The target is a toxin from a bacterium of the order Methylococcales, and the sequence used here may be just one domain of it. The binding site spans a helical surface, a neighbouring strand and the loop that follows that strand. The binder is a nanobody, and residues are numbered sequentially along each chain, not by an antibody scheme.

Target sequence: MPQYKFTGQAEGDLDAIVEYTLENWGQSQAAKYIDGLEALLENLTHAPSLGLNQDTVFKDLLSFPYAIHVVYYVETADGITVIRILHKRTDTKRHISVTQKMQ

Starting nanobody: QVQLQESGGGLVQAGGSLRLSCAGSGRTGSILMVAWFRQAPGKEREFVSSIFLPGGSTVYRDSVKGRFTIARDNAANAVYLQMNSLKPEDTAVYYCAAFDDSTRRFYWGQGTQVTVSS

Modelled complex:
């Protein structure tokens, strides 16, 4: 069955997004935002090619916007691996090259 | 469940304009995002633009920035894509998709053909 997985850095990104949204938007709006983000990831798992090609950052990288964030991911045999979830104004090349290492 | 219907496609000469509309019916109150995709013959479907309905944040693929505008039409319960300065490369079937937070699914329209002649 298709599934999505996070790198360690993507898990940290999600944690930071939870903290940011709780602090700035309150629990109700934060929960909606996170639930929607997780549901989006499930949909990308079934249709990875919906993402924008980001080969200029590294080969086979895809991205998909979600409000003020952008999900960066790669297709795998079992679905997708989320590499990073960055704010839409973040310098992508600086922040993604570190996650190419496993861990 | 939400149902989507695209309209506004057609044949236009290069440099012209078209306005696509994605009208929603059924349960639309939990839609978080509407996106436009397009697919040319023999190519993969590609993202064009999106609007996140809370707050109105918009995103565009680079090749359409400055030419296309996505916006919500509050009166019509619809999202439109205004396409200006059209190029032959924009020729495709255009699909709208709505992301429903309550069902956790994308719902897709049937598509509308856009053909740009040189």
């Amino acid at each position: 069955m298709p599934q999505y997985k996070f790198t360690g850095q993507a898990e940290g990104d999600l944690d930071a997004i939870v903290e940011y949204t709780l602090e700035n938007w309150g629990q109700s709006q934060a929960a909606k935002y996170i639930d929607g983000l997780e549901a989006l990831l499930e949909n990308l798992t079934h249709a990875p090619s919906l993402g924008l090609n980001q080969d200029t950052v590294f080969k086979d990288l895809l991205s998909f916007p979600y409000a003020i964030h952008v999900v960066y991911y790669v297709e795998t045999a079992d679905g997708i691996t989320v590499i990073r979830i960055l704010h839409k104004r973040t310098d992508t090349k600086r922040h993604i090259s570190v996650t190419q290492k496993m861990q | 469940q939400v149902q989507l219907q695209e309209s506004g496609g057609g044949l236009v000469q290069a440099g012209g304009s078209l306005r696509l509309s994605c009208a929603g019916s059924g349960r639309t109150g939990s839609i978080l995002m509407v996106a436009w995709f397009r697919q040319a013959p023999g190519k993969e479907r590609e993202f064009v633009s999106s609007i996140f309905l809370p707050g109105g944040s918009t995103v565009y693929r680079d090749s359409v920035k400055g030419r296309f505008t996505i916006a919500r039409d509050n009166a019509a319960n619809a999202v439109y894509l205004q396409m200006n300065s059209l190029k032959p490369e924009d020729t495709a079937v255009y699909y709208c998709a709505a992301f429903d937070d309550s069902t956790r699914r994308f719902y897709w329209g049937q598509g509308t053909q856009v053909t740009v002649s040189s």

Every structure here is a prediction, and every outcome is inferred from those structures without any measurement.

In the starting model, the nanobody's CDR3 lies along a target helix, with Phe99, Arg104 and Phe106 covering the target's Ala39, Leu40, Glu42 and Asn43. In CDR2, Phe52, Ser57 and Val59 meet the target's Pro65, Tyr66 and Ala67. Framework residues Phe37, Phe47 and Trp108, with Met33 of CDR1, cover a hydrophobic patch around the target's Leu50 and Phe64.

The first mutant, V59I in CDR2, ranks worse than the starting design. Val59 rests against the target's Pro65, and isoleucine adds only a methyl group. The mutant cannot be placed on the target with confidence, however, so there are no reliable contacts to explain the result. Valine stays.

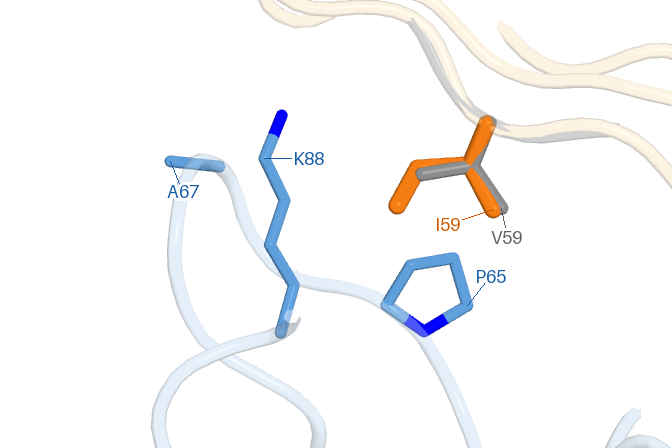
V59I is laid onto the earlier design's pose, with the old side chain in gray, the new one in orange and the target's Pro65, Ala67 and Lys88 in blue. In every panel, a dashed line is a polar contact in that particular model; some don't hold up in repeat predictions, and the text doesn't count them.

R104A, in CDR3, also ranks lower. Arg104 lies across the target's Ala39, forms a salt bridge with Glu42 and hydrogen-bonds to Asn43 through its own backbone. Alanine has neither the reach nor the charge for that salt bridge, which is a plausible cause, though this mutant's pose is too uncertain to confirm it.

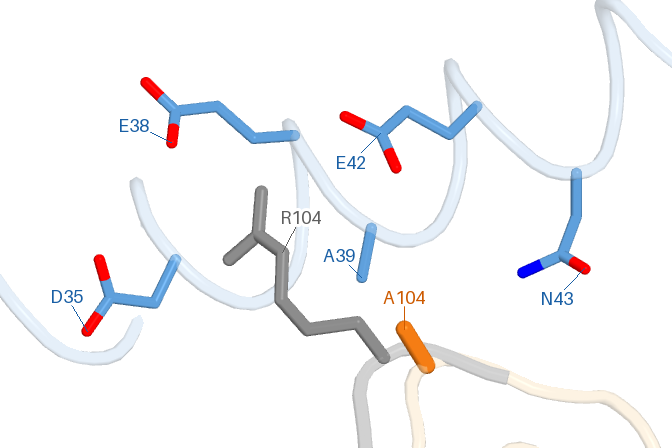
R104A is shown beside the target's Asp35, Glu38, Ala39, Glu42 and Asn43.

With F99L, the modelled interface improves greatly. Phe99 of CDR3 touches Ala39 and Leu40 on the target helix, while leucine keeps only the contact with Leu40. The contacts alone do not explain so large a gain. Perhaps a smaller, more adaptable hydrophobic side chain lets the loop settle against the helix better than a rigid ring does. This mutant becomes the best design so far.

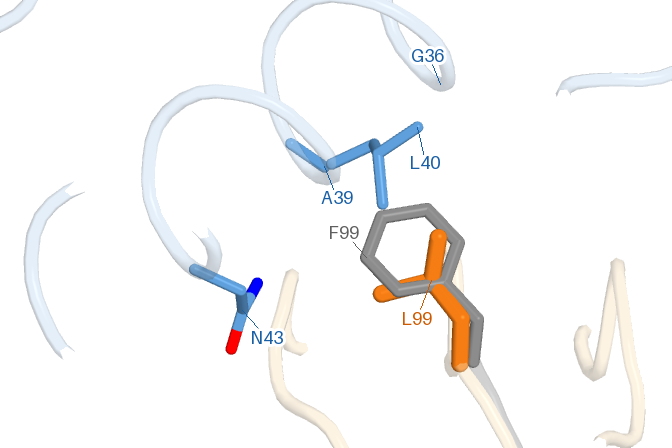
F99L is shown against the target's Gly36, Ala39, Leu40 and Asn43.

Adding S57I in CDR2 is predicted to boost binding. Ser57 touches the target's Ala67 and hydrogen-bonds to its backbone and to Lys88. Isoleucine gives up those bonds and lies against both Ala67 and Ile68. Surface hydrogen bonds often earn little because water competes for them, so a well-fitting nonpolar group may be worth more on this target loop. The mutation is kept, giving F99L+S57I.

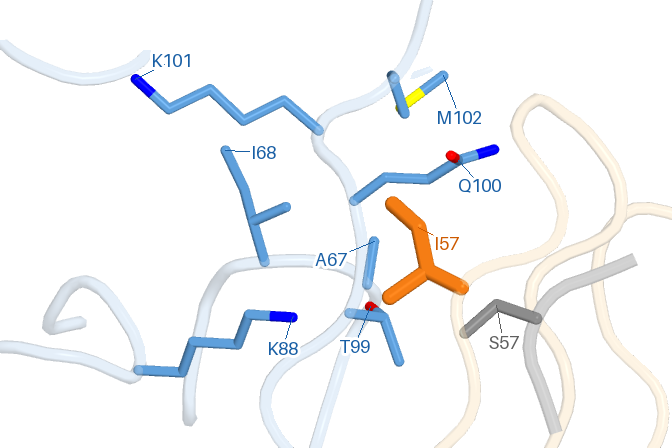
S57I is shown with the target's Ala67, Ile68 and Lys88 and the stretch from Thr99 to Met102.

F52M ranks far worse than that double mutant. In the best design so far, the ring of Phe52 in CDR2 sits against the target's Tyr33, Tyr66 and Ala67. Methionine still reaches Tyr66 and Ala67 but loses Tyr33. It is hydrophobic too, yet its slim, flexible chain seems a poor substitute for a group that spans both tyrosines.

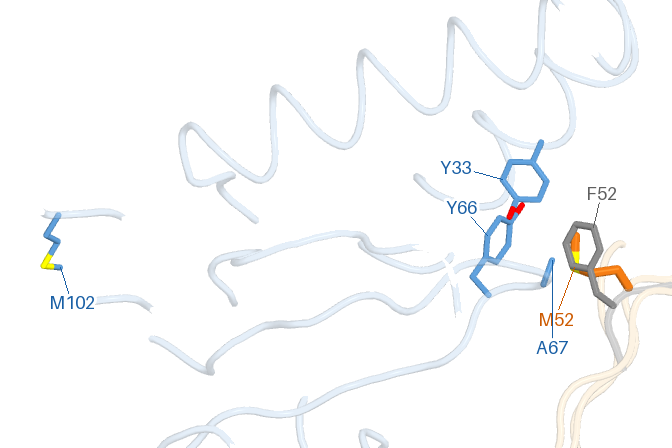
F52M is shown among the target's Tyr33, Tyr66, Ala67 and Met102.

R104A, now made on F99L+S57I, gives a large predicted loss. Alanine preserves the contact with the target's Ala39 and the backbone hydrogen bond to Asn43, and the binder's Leu99 picks up Ala39 as well. What disappears is the work of arginine's charged tip: the salt bridge to the target's Glu42 and a hydrogen bond to the backbone of Asp35. Those polar interactions probably account for much of the residue's value.

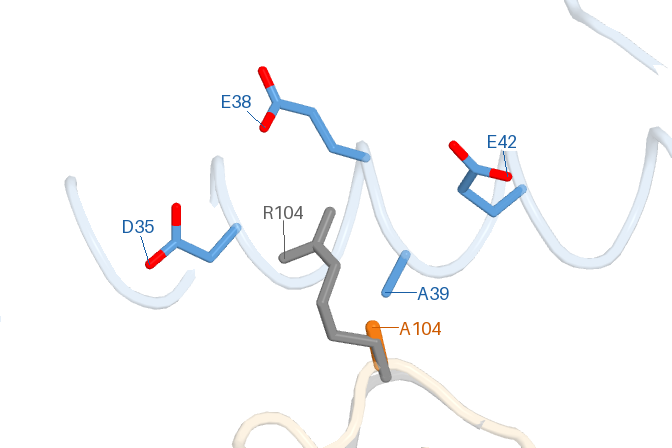
R104A is shown with Asp35, Glu38, Ala39 and Glu42 of the target.

The modelled interface deteriorates sharply with F52S. Serine touches only the target's Ala67, leaving Tyr33 and Tyr66 without the ring that lay against them. A small polar group cannot cover that aromatic surface, and as with methionine, the drop coincides with the loss of Tyr33.

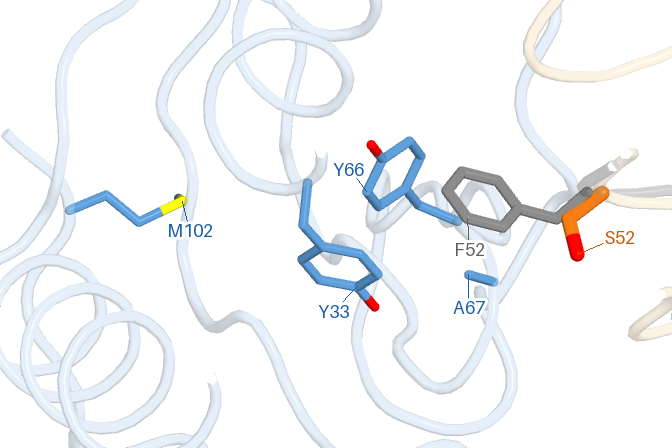
F52S is shown near the target's Tyr33, Tyr66, Ala67 and Met102.

D101E, in CDR3, leaves the ranking essentially unchanged. Asp101 only grazes the target's Lys32, whereas the longer glutamate rests against it. Despite the opposite charges, no salt bridge appears, and simply touching a flexible lysine probably adds little. The design keeps aspartate.

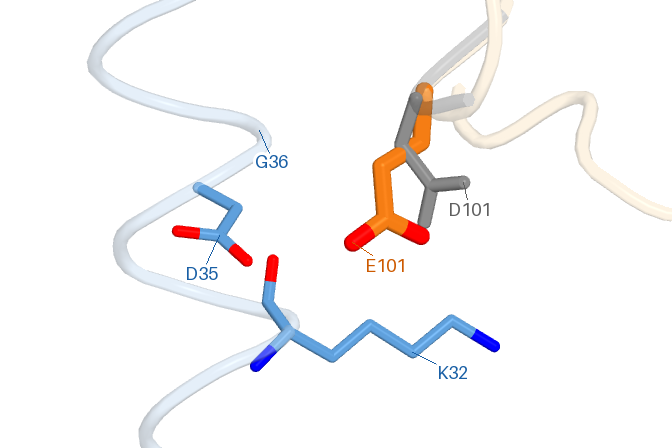
D101E is shown alongside the target's Lys32, Asp35 and Gly36.

R104Y is predicted to diminish binding greatly. Tyrosine lies against the target's Asp35 and Ala39 and retains the backbone bond to Asn43, but the Glu42 salt bridge and the hydrogen bond to Asp35 are gone. The binder's Leu99 also comes away from the target's Leu40. Since both a small and a large neutral residue fare badly here, this acidic side of the helix appears to favor arginine for its charge more than for its bulk.

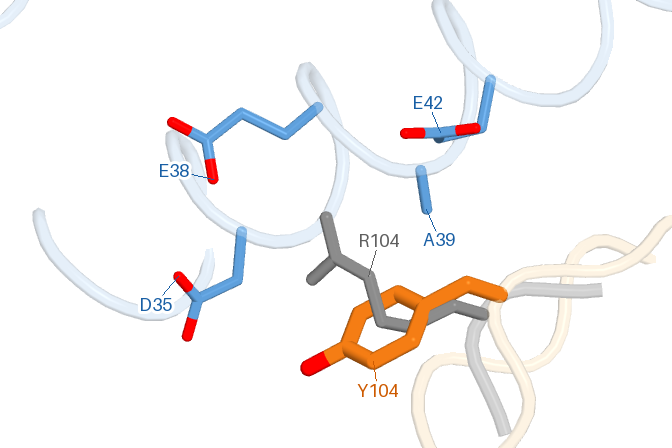
R104Y is shown facing the target's Asp35, Glu38, Ala39 and Glu42.

The I57L mutant ranks lower than the best design so far. Leucine touches the same target residues as isoleucine, Ala67 and Ile68, so the contacts offer no explanation. Shape may matter: isoleucine branches at the beta carbon, next to the backbone, while leucine carries its bulk farther out.

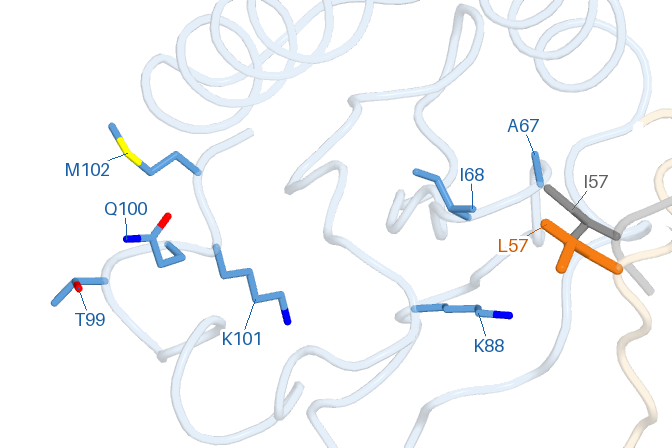
I57L is shown with the target's Ala67, Ile68, Lys88 and Thr99 through Met102.

P54N, in CDR2, brings a predicted loss. Pro54 has no persistent contact with the target at this stage, whereas asparagine makes a hydrogen bond to the target's Gln29. Proline restricts the backbone, and its part in shaping the loop may be worth more than the new bond.

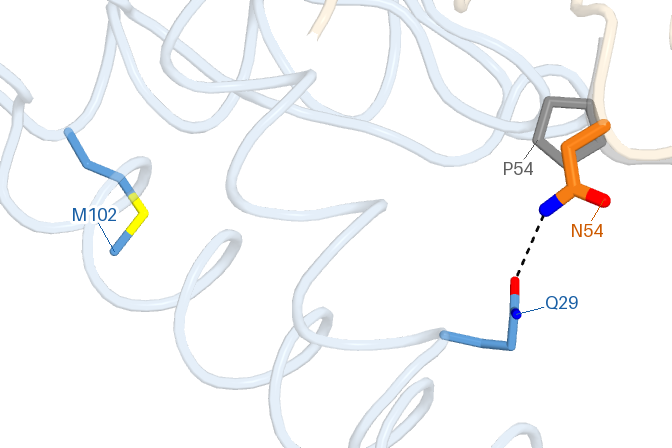
P54N is shown near Gln29 and Met102 of the target.

I57V ranks about level with the best design so far. Valine holds on to the target's Ala67 but falls short of Ile68, so that contact seems dispensable. With serine and leucine both ranking below isoleucine, the simplest reading is that this position prefers a nonpolar, beta-branched side chain. Isoleucine is retained.

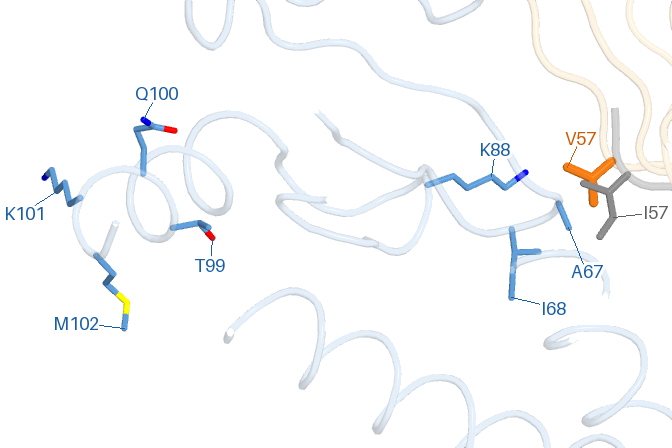
I57V is shown beside the target's Ala67, Ile68 and Lys88, with Thr99 to Met102 also drawn.

S50Y ranks far lower. Ser50 of CDR2 just brushes the target's Pro65, while tyrosine presses against Pro65 and Tyr66 and hydrogen-bonds to the backbone from Pro65 to Ala67. Elsewhere, the binder's Met33 gains contact with the target's Tyr66, and its Asp101 comes close to the like-charged Asp35 of the target. The richer contacts do not account for the outcome. The ring may crowd a space suited to a small residue, and the charge repulsion could add to the cost.

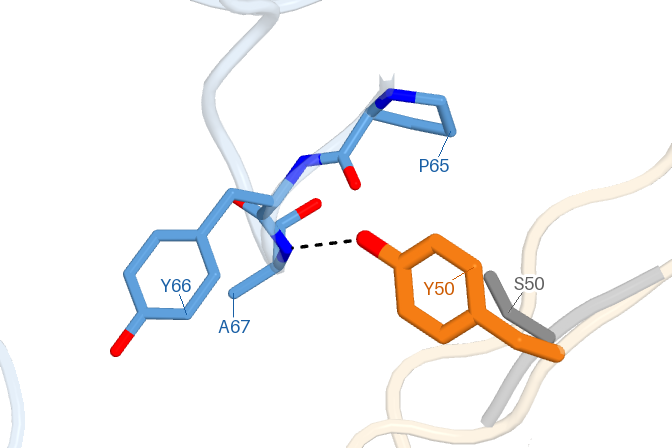
S50Y is shown against the target's Pro65, Tyr66 and Ala67.

With G55L, the modelled interface improves. Gly55 of CDR2 makes no lasting contact, but leucine reaches Trp25 and Gln29 on the target's helical surface, and the pose shifts. The binder's Met33, Ile57 and Val59 gain contacts with the target's Tyr66, Trp25 and Ala67, respectively. In exchange, Phe47 leaves the target's Leu52, and Arg104 loses its bond to the backbone of the target's Asp35. Covering the tryptophan with nonpolar side chains is a likely source of the gain, though it cannot be separated from the wider rearrangement. F99L+S57I+G55L is now the best design so far.

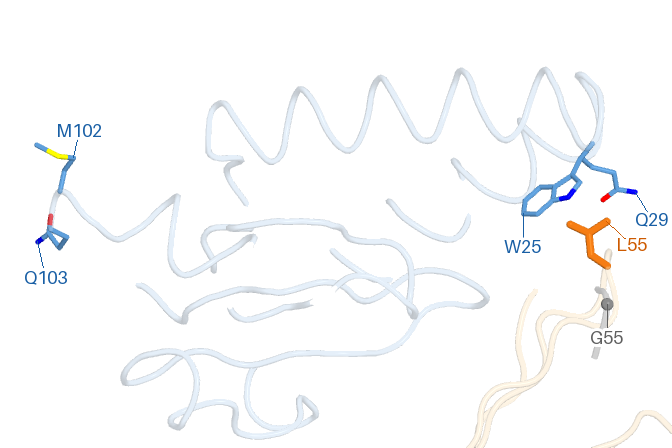
G55L is shown with the target's Trp25, Gln29, Met102 and Gln103.

On this triple mutant, P54Y ranks worse. In the shifted pose Pro54 touches the target's Lys32, and tyrosine does the same. However, the binder's Met33, Ile57 and Leu99 lose their respective contacts with the target's Tyr66, Trp25 and Gly36. Such scattered losses fit the idea, raised by asparagine, that proline supports a loop shape that seats the nanobody well.

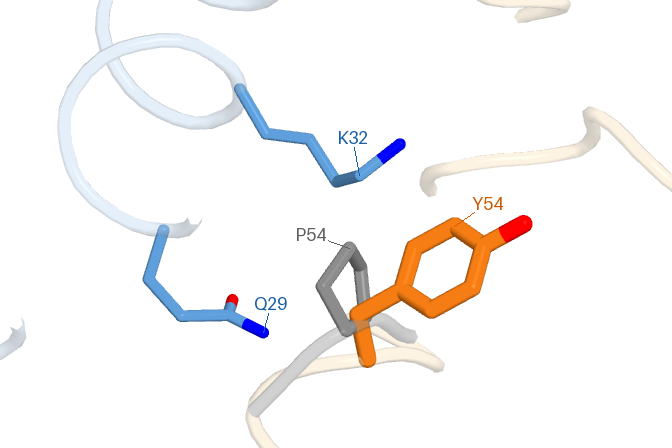
P54Y is shown next to the target's Gln29 and Lys32.

F52L makes no appreciable difference to the ranking. Leucine gives up the target's Ala67 but keeps both Tyr33 and Tyr66. Around it, the binder's Leu55 gains the target's Tyr33, and Arg104 adds a salt bridge to Asp35 and closer packing with Glu42. Meanwhile, the binder's Met33, Phe47 and Leu99 lose the target's Tyr66, Phe64 and Gly36, respectively. An aromatic ring thus seems unnecessary if both tyrosines are engaged, although methionine and serine were tested before the pose shifted. Phenylalanine stays.

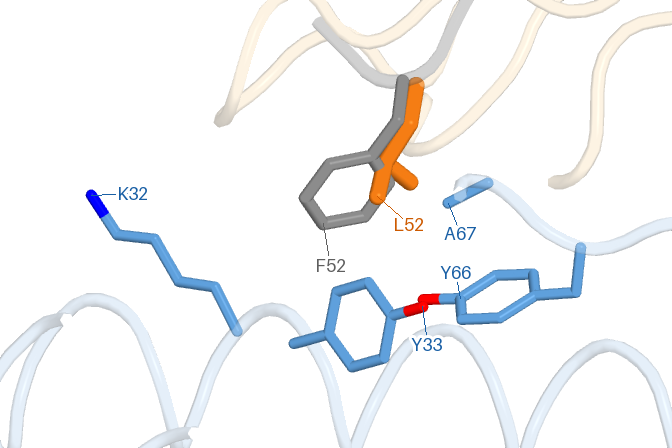
F52L is shown among the target's Lys32, Tyr33, Tyr66 and Ala67.

The best design overall is F99L+S57I+G55L, which ranks far better than the starting nanobody and has a confidently predicted interface.

Final sequence: QVQLQESGGGLVQAGGSLRLSCAGSGRTGSILMVAWFRQAPGKEREFVSSIFLPLGITVYRDSVKGRFTIARDNAANAVYLQMNSLKPEDTAVYYCAALDDSTRRFYWGQGTQVTVSS

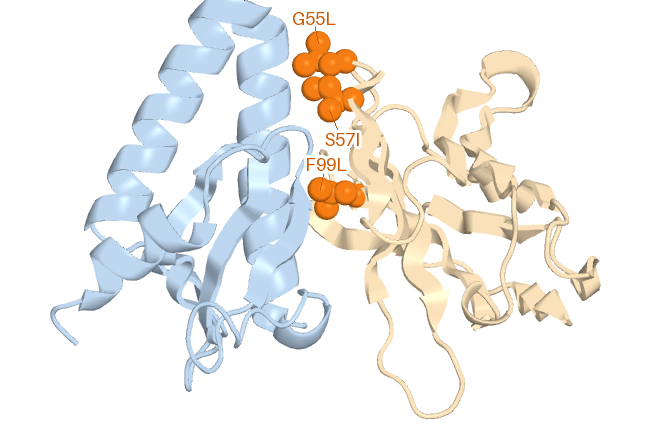
The whole final complex is shown with the target in pale blue, the binder in pale orange and the side chains that differ from the start as orange spheres.

For this target, the predictions favor a mostly hydrophobic binding surface of well-fitted side chains, together with a positive charge at binder position 104. Arginine there pairs with the target's Glu38 and Glu42 in the final model. At position 99, leucine suits the target helix around Gly36, Ala39 and Leu40 much better than phenylalanine. In CDR2, the models favor phenylalanine or leucine at 52 to span the target's Tyr33 and Tyr66, leucine at 55 to cover Trp25 and Gln29, and isoleucine or valine at 57 against Ala67. The binder's Phe37, Phe47, Phe106 and Trp108 supply further packing around the target's Leu40, Leu50, Phe64 and Pro65, though no mutant tests their importance.

The predictions also favor keeping the binder's Ser50, Pro54 and Val59. They argue against removing the charge at 104, losing reach to the target's Tyr33 from 52, placing leucine at 57 or putting a large ring at 50. Extra hydrogen bonds are not enough to raise a design's rank here, and the modelled gains come from aliphatic side chains whose size and branching appear to match the target's surface.